# Tuning a nanobody against a DUF6894 family protein

The target is a DUF6894 family protein from Alphaproteobacteria: MPRFFMHLVDGVDRILDPEGVEMPREAVEGYALRCARDCIAGDVRRGDIDFSYRIEVRDEADRLVHRLEFKDAVTIMTAPRVRPGTASSRSG

The starting nanobody, numbered sequentially along its chain: EVQLVESGGGLVQAGESLRLSCAASGSVSSISPAGWYRQPPGKQREGVAAILSSIFISYAESVKGRFAISKANAKNTVYLQMNSLRPEDTAVYYCKVKVRGVYYWGQGTQVTVSS

Modelled complex:
């Protein structure tokens, strides 16, 4: 199973993931999203939101496999959302 | 205005334990992700452990099972518990944290493990 490293990066520096996680390539994006959201949730509980981060996922050859900006991990709504008229009619 | 205070280093014998602390003080609302790094004599600085969230903690292979990183959010402090120390763990240990968009490094604390 391939191994991927979830480095926490901004425009200045990074915090390395020295161990990495074994997972199939298809799981990388979901895992990175979960990591980013967990970090954001922790900061929110303490009164901060810091969107300067991204997760850079690299493989064992140090090739960039995926990049997730923290601002893209969540949706910020400051005004009422307009519901699509063709939204799925999923009820109960 | 954030200051990091590292402590807990020293000289120990192989097999003993040390606990490193890295406390952030000043205008600190939270400690974001944090990591511990080390620079062995004559070698490049290398990552040792990282804590990104409550569920994402990572260790270098050489320390896995012996070292434990943790964070006390109420104290804005990051810890590295180092058990079963070996002579190859001898290094200057550094904490690295990001607080409100700015990175801070500890000044380094020497850990020396004699056989």
């Amino acid at each position: 199973m391939p191994r991927f490293f979830m480095h926490l990066v901004d425009g200045v520096d990074r915090i390395l993931d020295p161990e990495g996680v074994e997972m199939p390539r298809e799981a990388v994006e979901g895992y990175a999203l979960r990591c980013a959201r967990d970090c954001i949730a922790g900061d929110v509980r303490r009164g901060d939101i810091d969107f300067s981060y991204r997760i850079e996922v690299r493989d064992e050859a140090d090739r960039l496999v995926h990049r997730l900006e923290f601002k893209d991990a969540v949706t910020i709504m400051t005004a009422p959302r307009v519901r699509p008229g063709t939204a799925s009619s999923r009820s109960g | 205005e954030v200051q990091l205070v590292e402590s807990g280093g020293g000289l120990v014998q192989a097999g003993e334990s040390l606990r490193l602390s890295c406390a952030a003080s000043g205008s600190v609302s939270s400690i974001s992700p944090a990591g511990w790094y080390r620079q062995p004599p004559g070698k490049q600085r290398e990552g040792v452990a990282a804590i990104l969230s409550s569920i994402f903690i990572s260790y270098a292979e050489s320390v896995k099972g012996r070292f434990a990183i943790s964070k006390a959010n109420a104290k804005n402090t990051v810890y590295l518990q180092m058990n079963s120390l070996r002579p190859e763990d001898t290094a200057v240990y550094y904490c690295k944290v990001k607080v409100r968009g700015v990175y801070y490094w500890g000044q380094g604390t020497q850990v020396t493990v004699s056989s």

All structures and binding effects here are computed, and none has been tested experimentally.

## 1. Position 35

Q: The starting binder has no reliable modeled pose. What does G to T at position 35, in CDR1, do?

A: Predicted affinity is essentially unchanged. There is still no dependable pose, and the mutation is dropped.

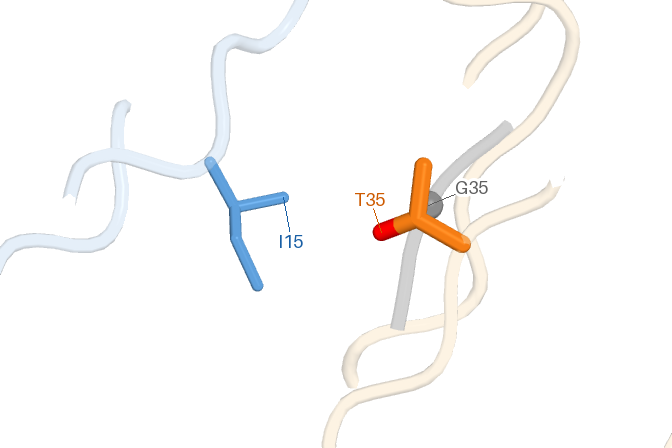
G to T at position 35 near target I15, with old side chains gray, new ones orange and target residues blue. Dashes in these pictures mark polar contacts in a single prediction; the discussion ignores those that don't recur across predictions.

## 2. Positions 33 and 53

Q: With no contacts yet defined, what about P to Q at position 33 (CDR1) and S to G at position 53 (CDR2)?

A: The pair is predicted to boost binding greatly, and both are kept. A pose emerges, with Q33 against target I15 and Y53 and hydrogen-bonded to the latter. Binder G53 makes no consistent contact, though it may leave useful room. Either mutation could be responsible.

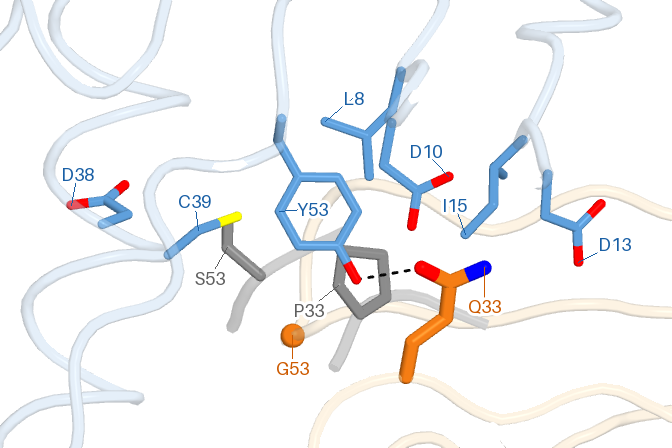
P to Q at position 33 and S to G at position 53, near target I15, C39 and Y53.

## 3. Positions 31 and 58

Q: Binder I31 (CDR1) grazes target R46, and S58 (CDR2) hydrogen-bonds to the target's L16 backbone. How do I to D at position 31 and S to I at position 58 fare?

A: They come out far behind in the prediction, and the pose becomes uncertain. Losing the serine's bond or adding charge beside an acidic surface could be the cause.

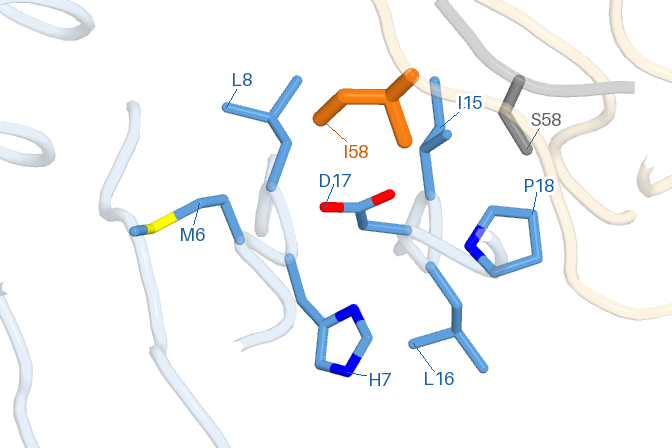
S to I at position 58, near target I15, L16 and P18.

## 4. Position 52

Q: Binder L52 (CDR2) rests against target L8, C39 and Y53. What follows from L to R at position 52?

A: Predicted affinity is much higher, making this the best design so far. Arginine still packs against L8 and Y53, adding a salt bridge to D43 and a hydrogen bond to Y53. Binder S54 also gains a bond to target D38. A greasy stem with a charged tip seems to suit this site, despite the target's positive R46 nearby.

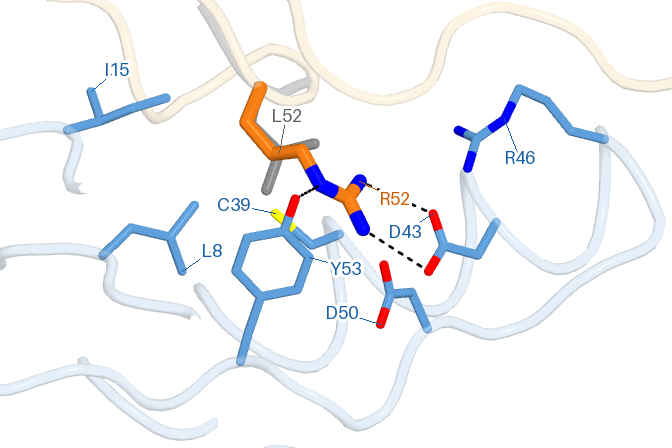
L to R at position 52, among target L8, D43, R46 and Y53.

## 5. Positions 55 and 103

Q: Binder I55 (CDR2) touches target C35 and D38, while Y103 (CDR3) lies against D10, V12 and D13, hydrogen-bonding to D10. What about I to N at position 55 and Y to K at position 103?

A: The variant badly underperforms in silico. N55 bonds to D38 and K103 forms a salt bridge with D10, but the pose shifts and binder Q33 loses its packing. The new polar links apparently cannot replace the lost nonpolar contact.

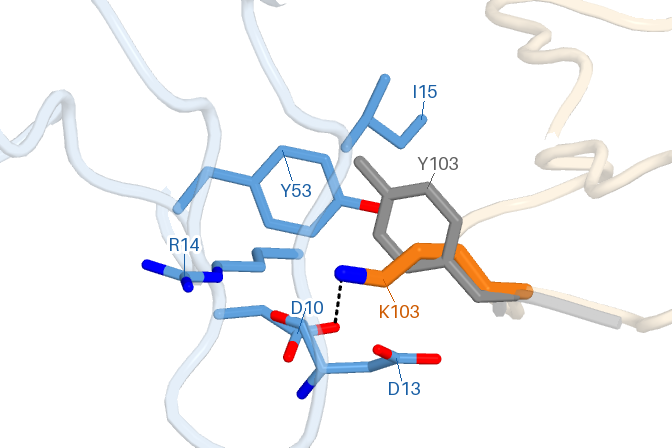
Y to K at position 103 in overlaid designs, near target D10, D13 and I15.

## 6. Positions 33 and 52

Q: Binder Q33 and R52 both hydrogen-bond to target Y53, and R52 pairs with D43. What happens with Q to I at position 33 and R to Y at position 52?

A: Predicted affinity is lower. I33 contacts target L8 and Y53, while Y52 reaches F70 and hydrogen-bonds to D43. The salt bridge and both original bonds to Y53 disappear, which may outweigh the added packing.

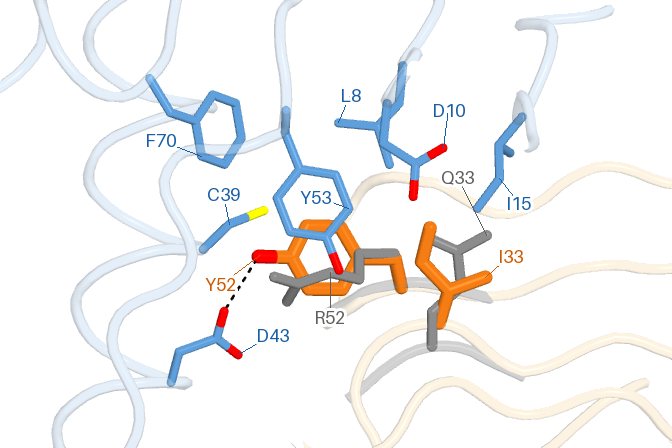
Q to I at position 33 and R to Y at position 52, near target L8, D43, Y53 and F70.

## 7. Positions 55 and 58

Q: Binder I55 meets target C35 and D38, and S58 bonds to the L16 backbone. What comes of I to F at position 55 and S to W at position 58?

A: This variant comes out ahead in the prediction and becomes the best design so far. F55 spreads across Y31, R34, C35 and D38 on a target helix, while W58 covers L16 and P18. The broad rings probably bury more surface, though their separate contributions are unknown.

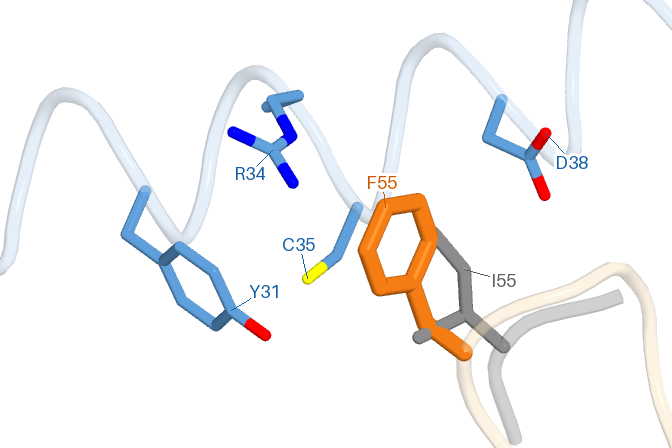
I to F at position 55, against target Y31, R34, C35 and D38.

## 8. Positions 29 and 103

Q: Binder S29 (CDR1) hydrogen-bonds to target D48 and the R46 backbone, and Y103 lies along D10, V12 and D13. How do S to F at position 29 and Y to D at position 103 compare?

A: Together they are predicted to be severely damaging, leaving no reliable pose. Phenylalanine lacks the serine's hydroxyl, and aspartate would face acidic neighbors. Either could matter.

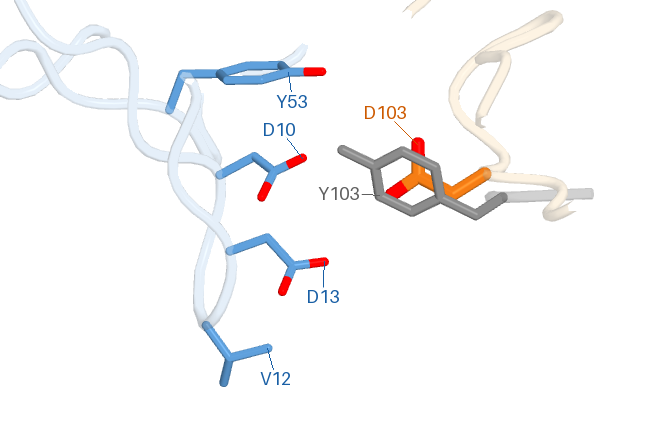
Y to D at position 103, near target D10, V12 and D13.

## 9. Positions 52 and 96

Q: Binder R52 forms a salt bridge with target D43, as K96 (CDR3) does with D13. What about R to Y at position 52 and K to E at position 96?

A: Predicted affinity is far lower, and the model no longer settles on a pose. Both charge pairs are removed, and E96 would probably repel D13.

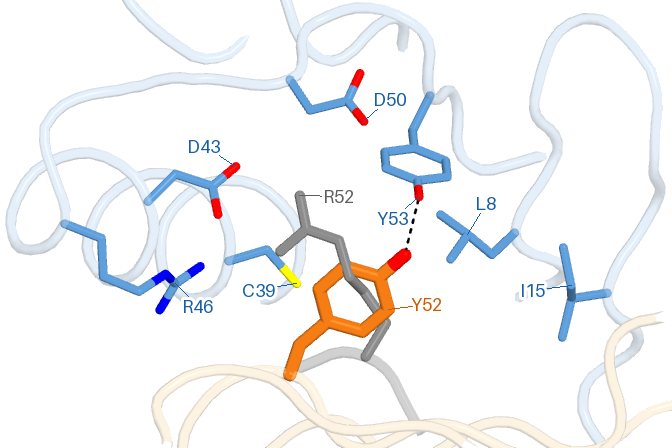
R to Y at position 52, near target L8, D43 and Y53.

## 10. Positions 52 and 55

Q: Binder R52 pairs with target D43, and F55 spans the helix from Y31 to D38. What is the effect of R to Y at position 52 with F to I at position 55?

A: The combination is predicted to diminish binding sharply. Y52 hydrogen-bonds to D43, I55 touches only C35, and binder S29 loses its bond to D48. The missing charge and smaller footprint likely both contribute.

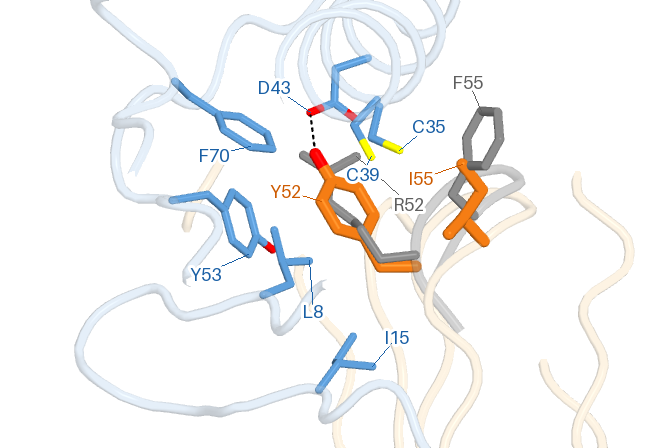
R to Y at position 52 and F to I at position 55, near target C35, D43 and Y53.

## 11. Positions 50 and 58

Q: In CDR2, A50 touches target I15, and W58 covers L16 and P18. Where do A to L at position 50 and W to F at position 58 lead?

A: The variant falls well behind in the prediction. L50 still meets I15, but F58 only brushes I15 and L16, and binder F55 loses target R34. The smaller ring may reach too little surface, or leucine may crowd the interface.

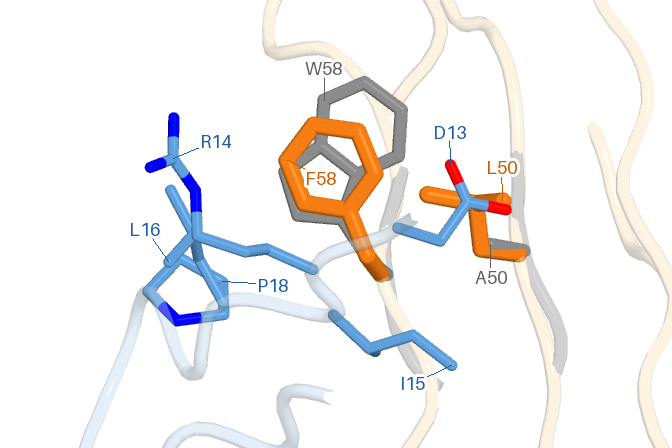
A to L at position 50 and W to F at position 58, near target I15, L16 and P18.

## 12. Position 33

Q: Binder Q33 lies against target I15 and Y53, hydrogen-bonding to the tyrosine. What does Q to F at position 33 do?

A: It underperforms in silico. F33 retains only I15, suggesting that glutamine's polar link to Y53 is worth more here than hydrophobic bulk.

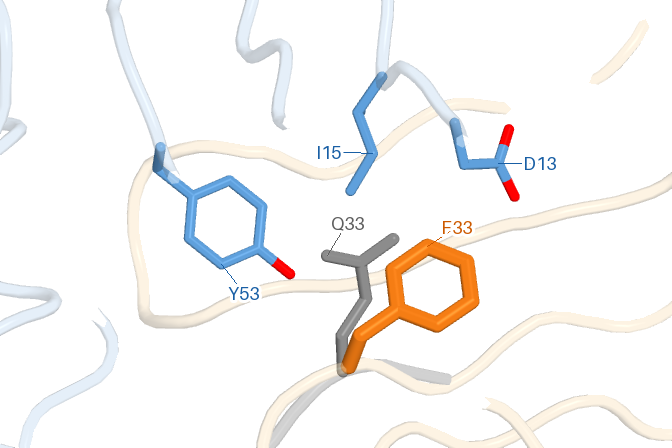
Q to F at position 33, near target D13, I15 and Y53.

## 13. Positions 30 and 56

Q: Binder S30 (CDR1) touches target R46, while F56 (CDR2) sits among M6, L8, I15, C35, C39 and I55. What about S to F at position 30 and F to L at position 56?

A: Predicted affinity is much lower. F30 contacts D43, R46 and D48, but L56 keeps only L8, and binder R52 and S54 also lose contacts. An underfilled hydrophobic pocket is a plausible cause.

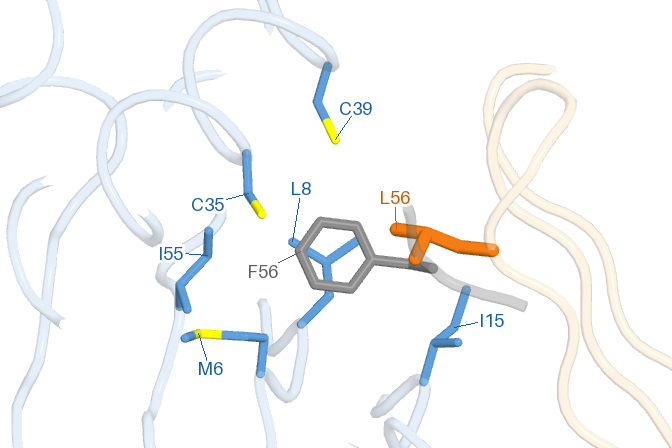
F to L at position 56, among target M6, L8, I15, C35, C39 and I55.

## 14. Positions 56 and 101

Q: Binder F56 occupies that pocket, and G101 (CDR3) skims target D50. How do F to E at position 56 and G to F at position 101 fare?

A: They are predicted to be highly damaging, and no clear pose remains. Burying a charge among nonpolar residues is probably costly, and replacing glycine could also disturb CDR3.

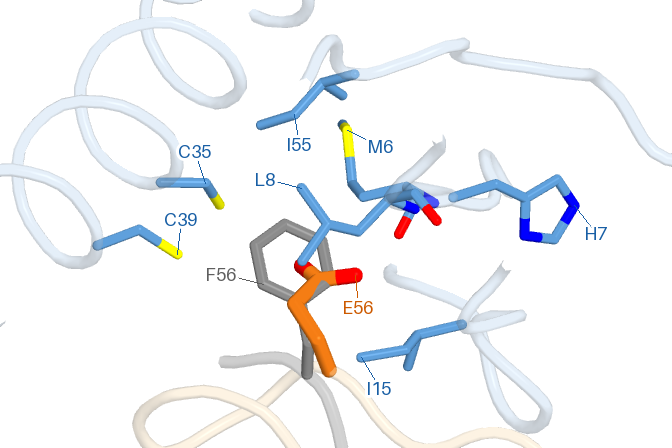
F to E at position 56, near target M6, L8, I15 and C39.

## 15. Positions 32 and 54

Q: Binder S32 (CDR1) touches target R46, and S54 (CDR2) hydrogen-bonds to D38 through both side chain and backbone. What follows from S to G at position 32 and S to D at position 54?

A: The variant comes out behind in the prediction. G32 has no stable contact, and D54 trades the hydrogen bonds for a like charge beside D38. Repulsion may explain why binder F55 also loses target Y31 and R34.

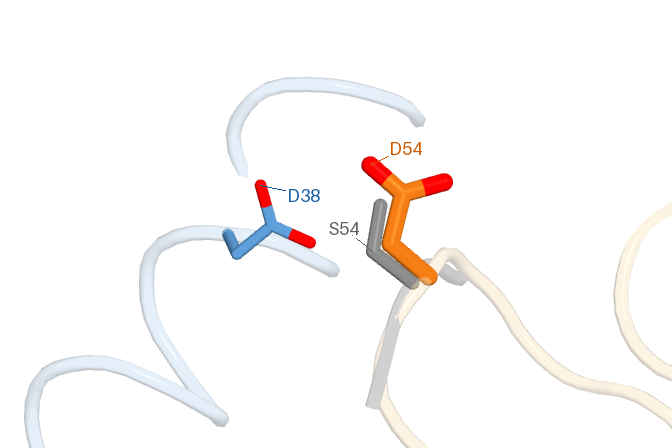
S to D at position 54, beside target D38.

## 16. Position 56

Q: Binder F56 fills the pocket lined by target M6, L8, I15, C35, C39 and I55. What about F to V at position 56 alone?

A: It is predicted to diminish binding drastically, and the pose is no longer dependable. Valine is nonpolar too, so this pocket seems to require size as well as hydrophobicity.

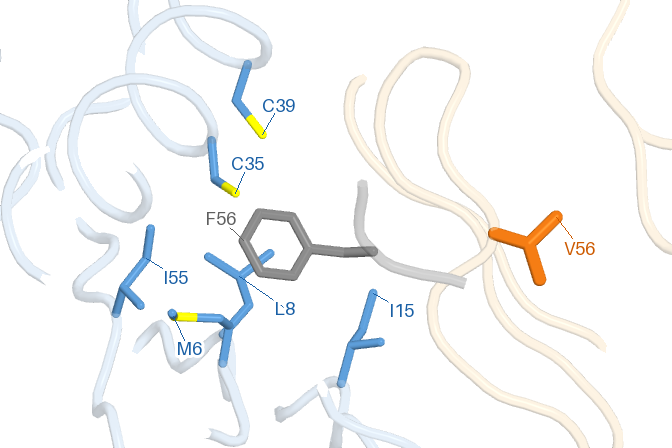
F to V at position 56 in overlaid designs, near target M6, L8, I15 and C39.

## 17. Positions 53 and 55

Q: Binder G53 lightly contacts target D38 and C39, and F55 covers Y31, R34, C35 and D38. What comes of G to V at position 53 and F to D at position 55?

A: The pair underperforms by a wide margin in silico. V53 meets C39, but D55 gives up the helix packing and puts negative charge near D38. Binder S54 loses its backbone bond to D38, perhaps through repulsion or crowding by valine.

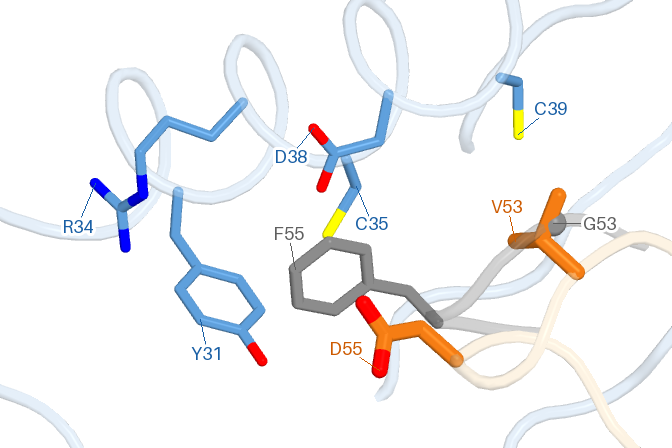
G to V at position 53 and F to D at position 55, near target C35, D38 and C39.

## The resulting design

The best design overall is variant 7, with far higher predicted affinity than the start and a confidently modeled interface. It carries P to Q at position 33, L to R at 52, S to G at 53, I to F at 55 and S to W at 58.

Its sequence: EVQLVESGGGLVQAGESLRLSCAASGSVSSISQAGWYRQPPGKQREGVAAIRGSFFIWYAESVKGRFAISKANAKNTVYLQMNSLRPEDTAVYYCKVKVRGVYYWGQGTQVTVSS

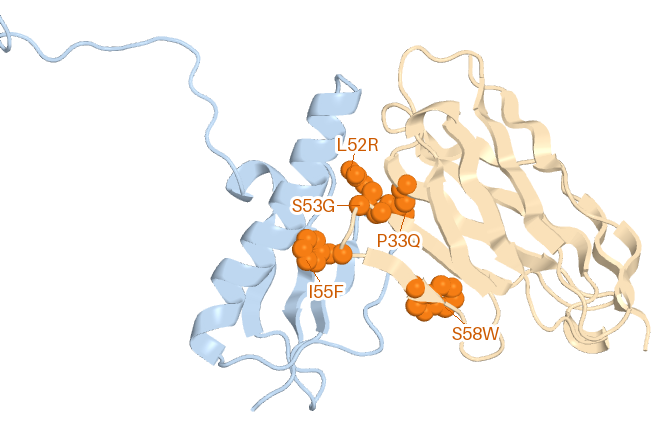
The final complex, with the target pale blue, the binder pale orange and the changed side chains as orange spheres.

## What this target wants from a binder

The predictions favor an aromatic core in CDR2. Binder F56 fills the pocket around target M6, L8 and I15, flanked by F55 on the helix and W58 over L16 and P18.

Around this core, they favor positive and polar side chains. Binder R52 pairs with target D43, K96 with D13, and K98 with D10 and D50. Binder Q33 hydrogen-bonds to target Y53, S54 to D38, S29 to D48 and Y103 to D10.

The models argue against shrinking the aromatics, placing acids near target D10, D13 or D38, and swapping Q33 or R52 for residues that lose their polar links. The single mutations at positions 33, 52 and 56 give the firmest evidence, while the other preferences rest on paired mutations or modeled contacts.